# Minibinder design against Trichuris acyl carrier protein

The target is acyl carrier protein from Trichuris.

Target sequence: MPKAGRVFFGHKPPYTMKTVRDRVLLVLQLYDKINPDKLTLSSHFTNDLGLDSLDQVEVIMAMEEEFGFEIPPADGELLMTPGDIVKYVCRKEDVYE

Starting binder sequence: HLFLSLSKGSKAKRKAEMLKMLKEAYIEKWENYRRMRRILREADDDDDEEAKEQYEEFRKIFREALKEIDRAMKEIKAQ

This is the structural model for those sequences.
């Protein structure tokens, strides 16, 4: 069974803020407890999307799988919206645009 | 008054230490869940219904543990 299902043409393409954002939202749309109609960059995982702490941990782990690096729990516990995740990933991957 | 000031400072220090311990427990649960989930997903090879059931029971246990930590942290912060 293929992991992730991501396809990179040639060598790793550089991330852009748009591609990070699109991939973050795509991963979240596939999470079964998230209502896609309520999903925005500013939607709070617990307050707006109804996720509990385990769901948040699972969301962060899905991001680790998508982007291929570990997110320390001390960092992950602070990521409360999709926008928070986008900013975190962009910082880790040195994406500024 | 000095004695009361030291007591207040000691209470605030104890509150901060309790929150730190709870945060460390939360982080430890997160790491344990990550490890166990990877083990169970590698063992869960499609049609193994017992593995799926074991995985869901495992998720339930960790969900409750995280909820208890969250509740305790909220109670301490409200003090």
């Amino acid at each position: 069974m293929p992991k992730a299902g991501r396809v990179f043409f040639g060598h790793k393409p550089p991330y852009t803020m748009k591609t990070v954002r699109d991939r973050v939202l795509l991963v979240l749309q596939l999470y079964d407890k998230i209502n896609p109609d309520k999903l925005t960059l500013s939607s709070h995982f617990t307050n707006d999307l109804g996720l509990d702490s385990l769901d948040q941990v699972e969301v962060i782990m899905a991001m680790e799988e998508e982007f291929g690096f570990e997110i320390p729990p001390a960092d992950g516990e602070l990521l409360m919206t999709p926008g928070d995740i986008v900013k975190y990933v962009c910082r880790k991957e040195d994406v500024y645009e | 008054h000095l004695f009361l000031s030291l007591s207040k400072g000691s209470k605030a220090k104890r509150k901060a230490e309790m929150l730190k311990m709870l945060k460390e427990a939360y982080i430890e649960k997160w790491e344990n869940y990550r490890r166990m989930r990877r083990i169970l997903r590698e063992a869960d090879d499609d049609d193994d219904e017992e593995a799926k059931e074991q995985y869901e029971e495992f998720r339930k246990i960790f969900r409750e543990a995280l909820k208890e930590i969250d509740r305790a942290m909220k109670e301490i912060k409200a003090q």

All structures here are computer models, so every effect on binding is a prediction rather than a measurement.

## Helix 2 and the target's D52–D55 stretch

If R63G and L66A are introduced in round 1, the predicted verdict is a large loss of binding. In the starting binder, R63 forms salt bridges with target D52 and D55 and rests against D52 and L54, despite the like charge of target K33 nearby. Binder L66 lies against target S53 and L54. The changes remove a charge and much nonpolar surface from helix 2, and the variant cannot be placed reliably on the target. Their separate effects are unknown.

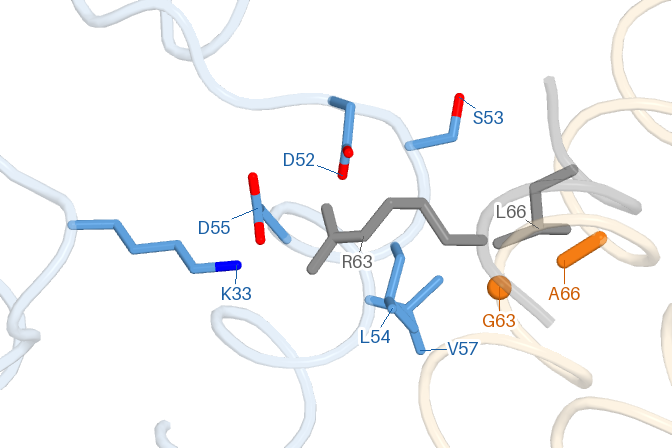
R63G and L66A beside target D52, S53, L54 and D55, with old side chains in gray, new ones in orange and target residues in blue. Each close-up shows one of several predicted models, with close polar atoms joined by dashes; a bond that most other predictions lack is treated as absent in the text.

## Helix 1 near target P73 and E70

With E31V in round 2, the binder is predicted to grip the target worse. Binder E31 leans on target P73, while valine only grazes it. Although valine is more hydrophobic, it is probably too short to cover the proline ring, and its branched side chain is less suited to a helix.

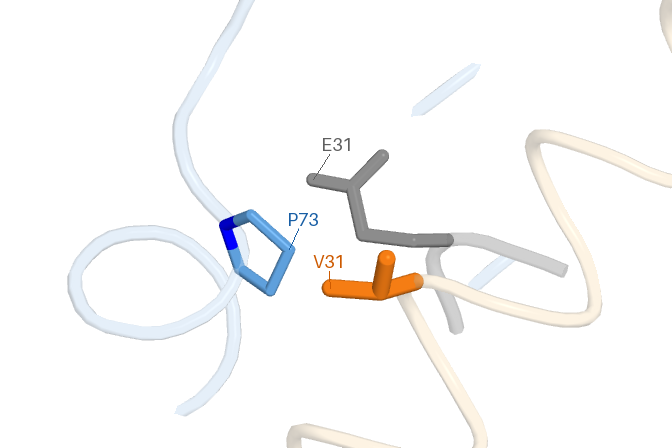
E31V beside target P73.

In round 3, the computed affinity of the R38Y variant comes out about even with the parent sequence, still the starting design. Binder R38 pairs with target E70, whereas tyrosine finds no lasting partner, and binder Y33 also slips off target V57. The salt bridge appears dispensable, but the change offers no gain and is dropped.

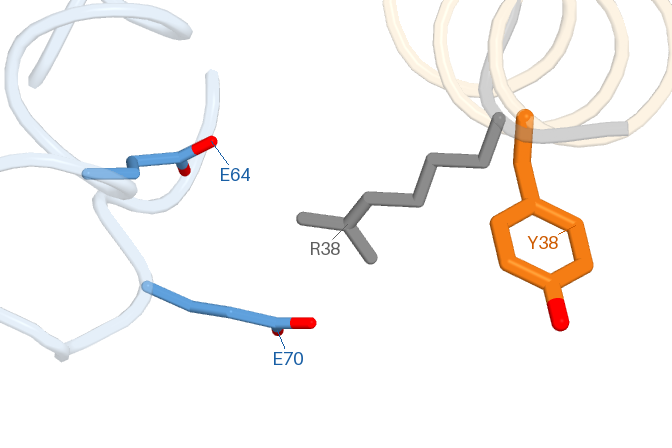
R38Y with target E64 and E70.

## Both helices along the target's S53–I60 stretch

If W30K and L66Y are made together in round 4, the expected result is much weaker binding. Binder W30 covers a largely nonpolar patch formed by target V57, I60, P73, G76 and E77. Lysine would bring a charge onto that patch, and tyrosine may crowd target S53 and L54, where leucine fits. No dependable complex emerges to help separate these explanations.

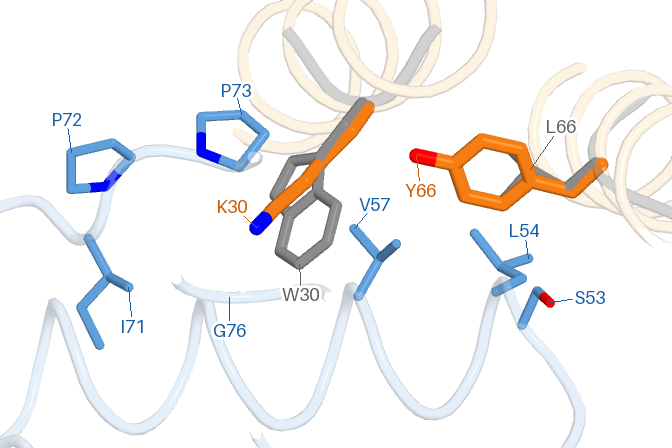
W30K and L66Y, laid onto the parent's pose, near target S53, L54, V57, P73 and G76.

With R59Y in round 5, the modelled grip is far worse. Binder R59, on helix 2, forms a salt bridge with target E58. Tyrosine cannot supply that charge, and the variant has no well-defined binding position. This salt bridge seems to matter much more than the one made by binder R38.

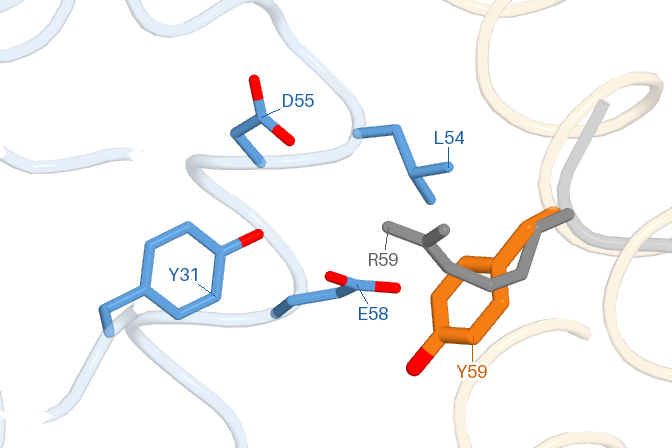
R59Y, laid onto the parent's pose, near target Y31, L54, D55 and E58.

In round 6, the predicted affinity of the D70S variant falls behind the parent sequence. Binder D70 hydrogen-bonds to target S53, and with serine the placement of the binder becomes uncertain. A shorter, neutral side chain is plausibly a poorer partner for the target hydroxyl than a carboxylate.

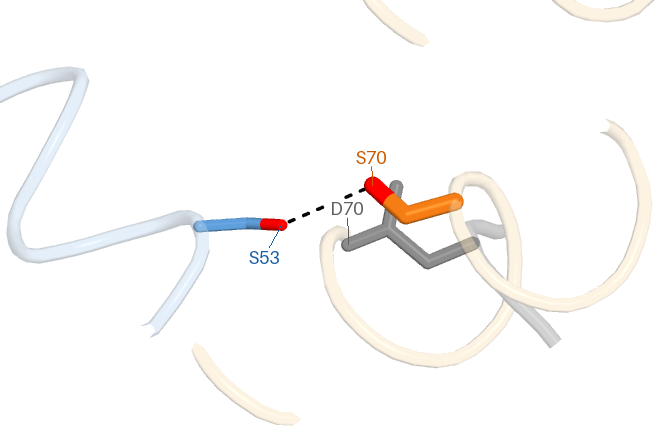
D70S beside target S53.

If Y26K is introduced in round 7, the predicted verdict is improvement. Binder Y26, on helix 1, only brushes target S53, V57 and E77, whereas lysine hydrogen-bonds to S53. Nearby, binder W30 gains contact with target Q56. Contact with target P73 passes from binder I27 to R34, which loses its hydrogen bond to the backbone of target I71. The gain likely comes from replacing an underused ring with a flexible donor whose charge suits this acidic surface. This variant becomes the parent sequence.

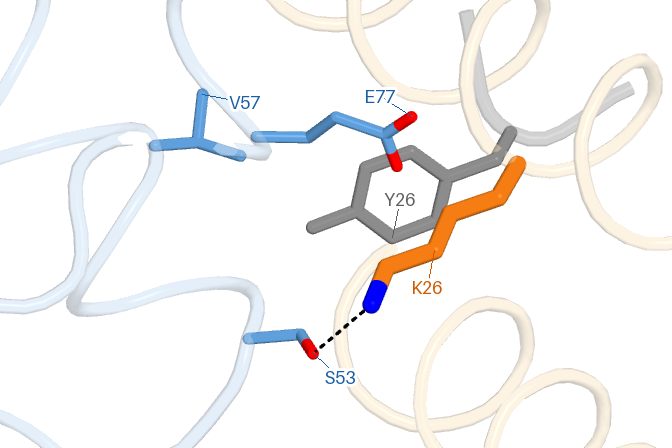
Y26K with target S53, V57 and E77.

## Binder arginines facing target acids

With R34W in round 8, the binder is expected to hold the target far less well. Binder R34, on helix 1, lies against target M61 and P73 and forms a salt bridge with E64. Tryptophan touches target M61, E64, E70 and P73 and hydrogen-bonds to E64, while binder K23 loses contact with target E77. The broader contact apparently cannot make up for a missing positive charge among these glutamates.

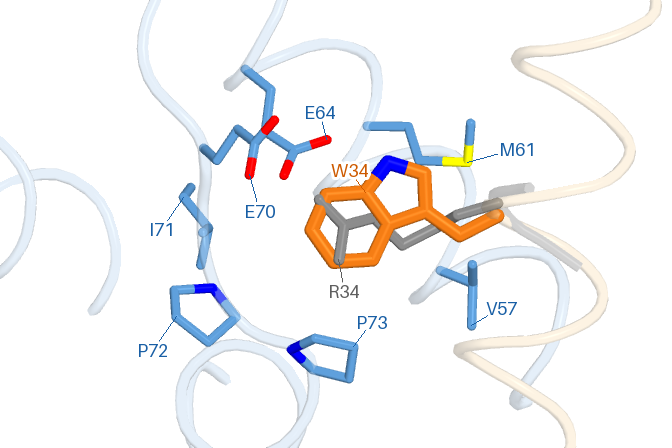
R34W with target M61, E64, E70 and P73.

In round 9, the modelled affinity of the R63K variant comes out far behind the parent sequence. Lysine keeps the positive charge, yet no convincing complex forms. Arginine's broad guanidinium group can probably span target D52 and D55 in a way that lysine's compact amine cannot. This also suggests that the loss of binder R63 could alone account for round 1.

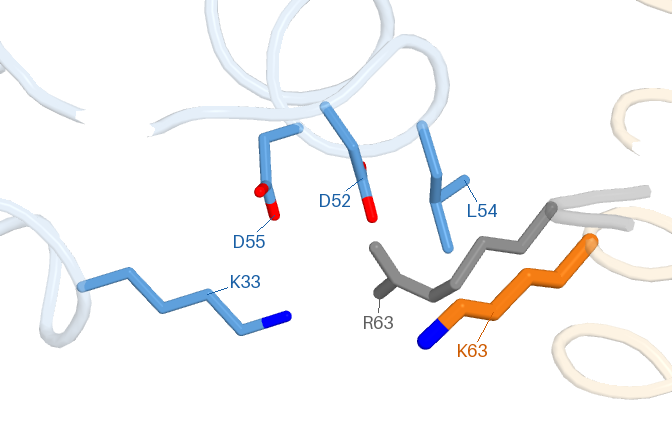
R63K with target K33, D52, L54 and D55.

If R41H is introduced in round 10, predicted binding stays about the same. Binder R41 reaches target E65 from helix 1, while the shorter, mostly neutral histidine makes no persistent contact. Like the pairing at binder position 38, this salt bridge may be too exposed to water to add much. The parent sequence keeps R41.

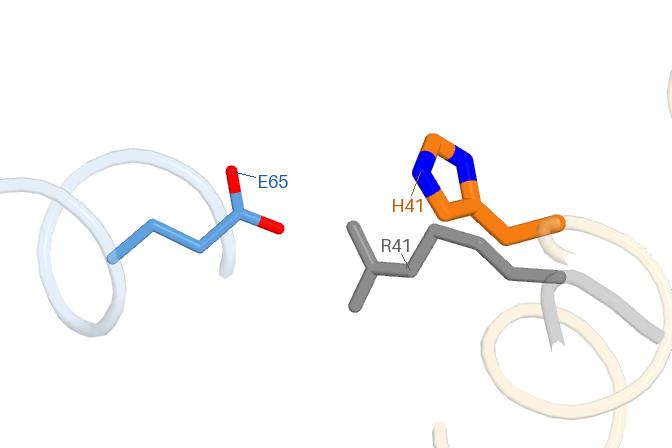
R41H beside target E65.

## Around target D52, S53 and E77

With K23A and K67N in round 11, the binder grips the target better in the model. On helix 1, K23 rests against target E77, and alanine keeps no regular contact. On helix 2, K67 lies against target D52, which asparagine only skims. These reduced contacts do not explain the gain, and neither change can be credited alone. Both enter the parent sequence, joining Y26K.

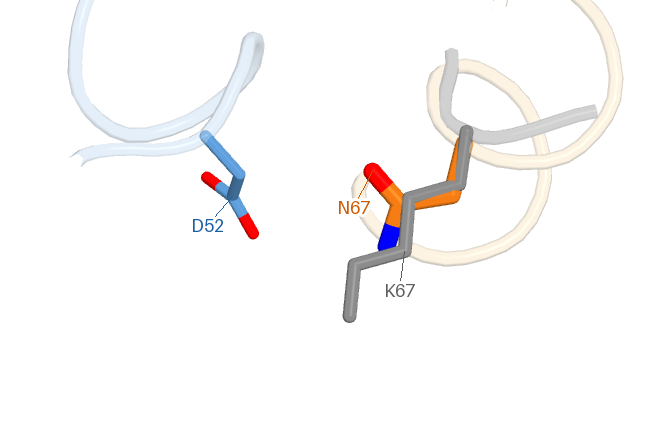
K67N beside target D52.

In round 12, the predicted affinity of the K26E and R37M variant trails the parent sequence by a wide margin. Glutamate at binder position 26 loses the hydrogen bond to target S53 and puts a negative charge near target E77. Methionine at 37 touches target M61, as arginine does. Elsewhere, binder R34 regains its bond to the target I71 backbone, and binder R59 comes close to the like-charged target K33. The charge reversal is the likelier culprit, in keeping with round 7, though it is not tested alone.

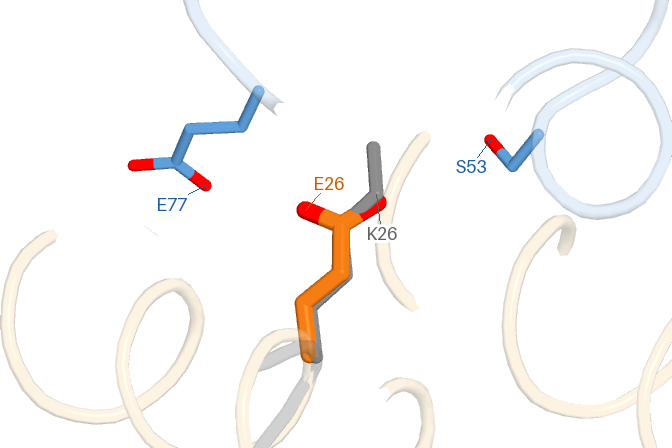
K26E with target S53 and E77.

## The target's V57, M61 and P73 surface and the adjoining acids

If W30Y and R59W are combined in round 13, the computed verdict is severe impairment. Tyrosine at binder position 30 keeps target V57 and P73 but gives up I60, G76 and E77. Tryptophan at 59 loses the salt bridge to target E58 and only just reaches L54. Since an aromatic residue at 59 is already very costly in round 5, this result says little about tyrosine at 30.

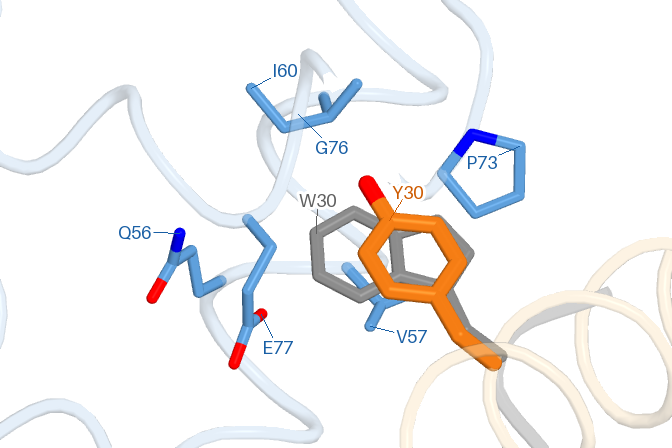
W30Y with target V57, I60, P73, G76 and E77.

With R63T and L66D in round 14, the predicted hold on the target is much poorer. Threonine cannot replace binder R63's salt bridges to target D52 and D55. Aspartate at 66 would set a charge against target L54, near those same acids, in place of a nonpolar contact. Either could explain why the models settle on no reliable complex.

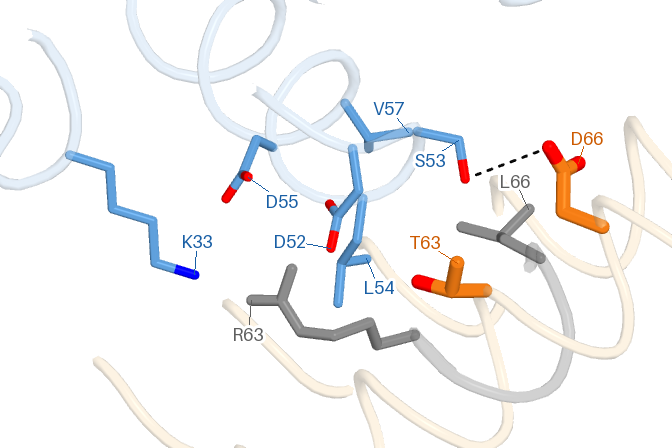
R63T and L66D with target D52, S53, L54 and D55.

In round 15, the expected affinity of the W30M and R37V variant comes out ahead of the parent sequence. Methionine at binder position 30 keeps target V57, P73 and E77 but not I60 or G76, and valine at 37 retains the contact with target M61. Binder K26 now lies against target E77 and forms a salt bridge with it, while binder Y33 leaves target M61. The slimmer methionine may make room for that new pairing, but the two changes are not separated. Both are carried into the parent sequence.

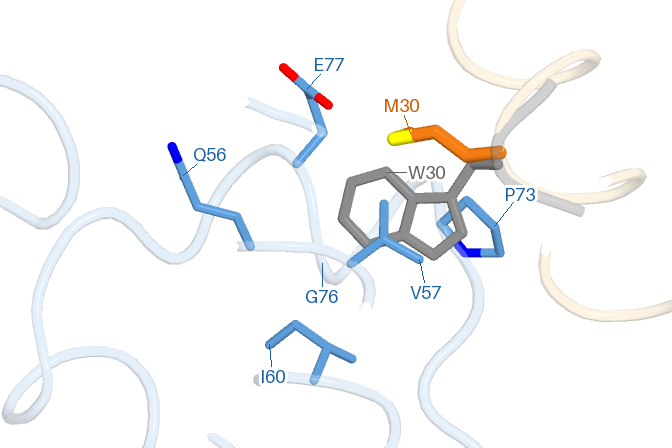
W30M with target V57, I60, P73, G76 and E77.

If V37L and R63Q are introduced in round 16, the predicted verdict is a steep drop in binding. Leucine at binder position 37 touches target E58 as well as M61. Glutamine at 63 keeps target L54 but loses the salt bridges to D52 and D55. Binder Y55 gains a hydrogen bond and contact with target E58, and binder R59 nears target K33. Meanwhile, binder K26, M30 and Y33 lose their respective hold on target S53, P73 and the nonpolar part of E58. Given round 9, losing arginine is the more probable cause.

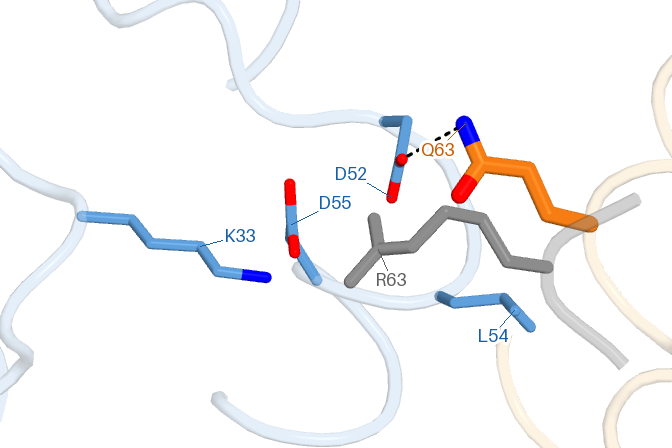
R63Q with target K33, D52, L54 and D55.

## The resulting design

The best design is the round 15 variant, carrying K23A, Y26K, W30M, R37V and K67N. Its interface is modelled with confidence, and it is predicted to bind far better than the starting design.

Final binder sequence: HLFLSLSKGSKAKRKAEMLKMLAEAKIEKMENYRRMVRILREADDDDDEEAKEQYEEFRKIFREALNEIDRAMKEIKAQ

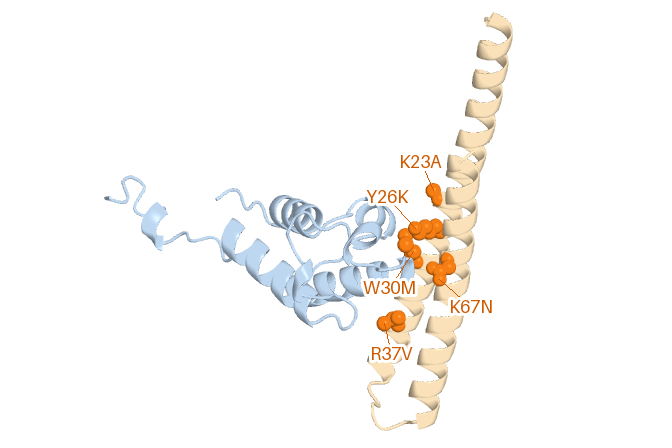
The whole final complex, with the target in pale blue, the binder in pale orange and side chains that differ from the start as orange spheres.

## What this target wants

The predictions favor positive charges at specific places on this acidic surface: binder R63 against target D52 and D55, R59 against E58, and R34 against E64. Aromatic replacements at 34 and 59 are best avoided, and even lysine does not stand in for R63. The salt bridges from binder R38 and R41 each appear optional.

Target S53 favors hydrogen bonds from binder D70 and K26, with the lysine also reaching target E77. Shortening D70 is disfavored, as, probably, is an acid at 26.

The best model covers the target's L54, V57, M61 and P73 with binder L66, Y33, M30, V37 and I27, helped by E31, which fares better than valine. Moderate nonpolar side chains suffice at 30 and 37, and lysines are not needed at 23 and 67, although the evidence for these positions and for L66 comes only from paired changes. Overall, the predictions favor keeping the key arginines and the bonds to target S53 over adding bulk for more contact.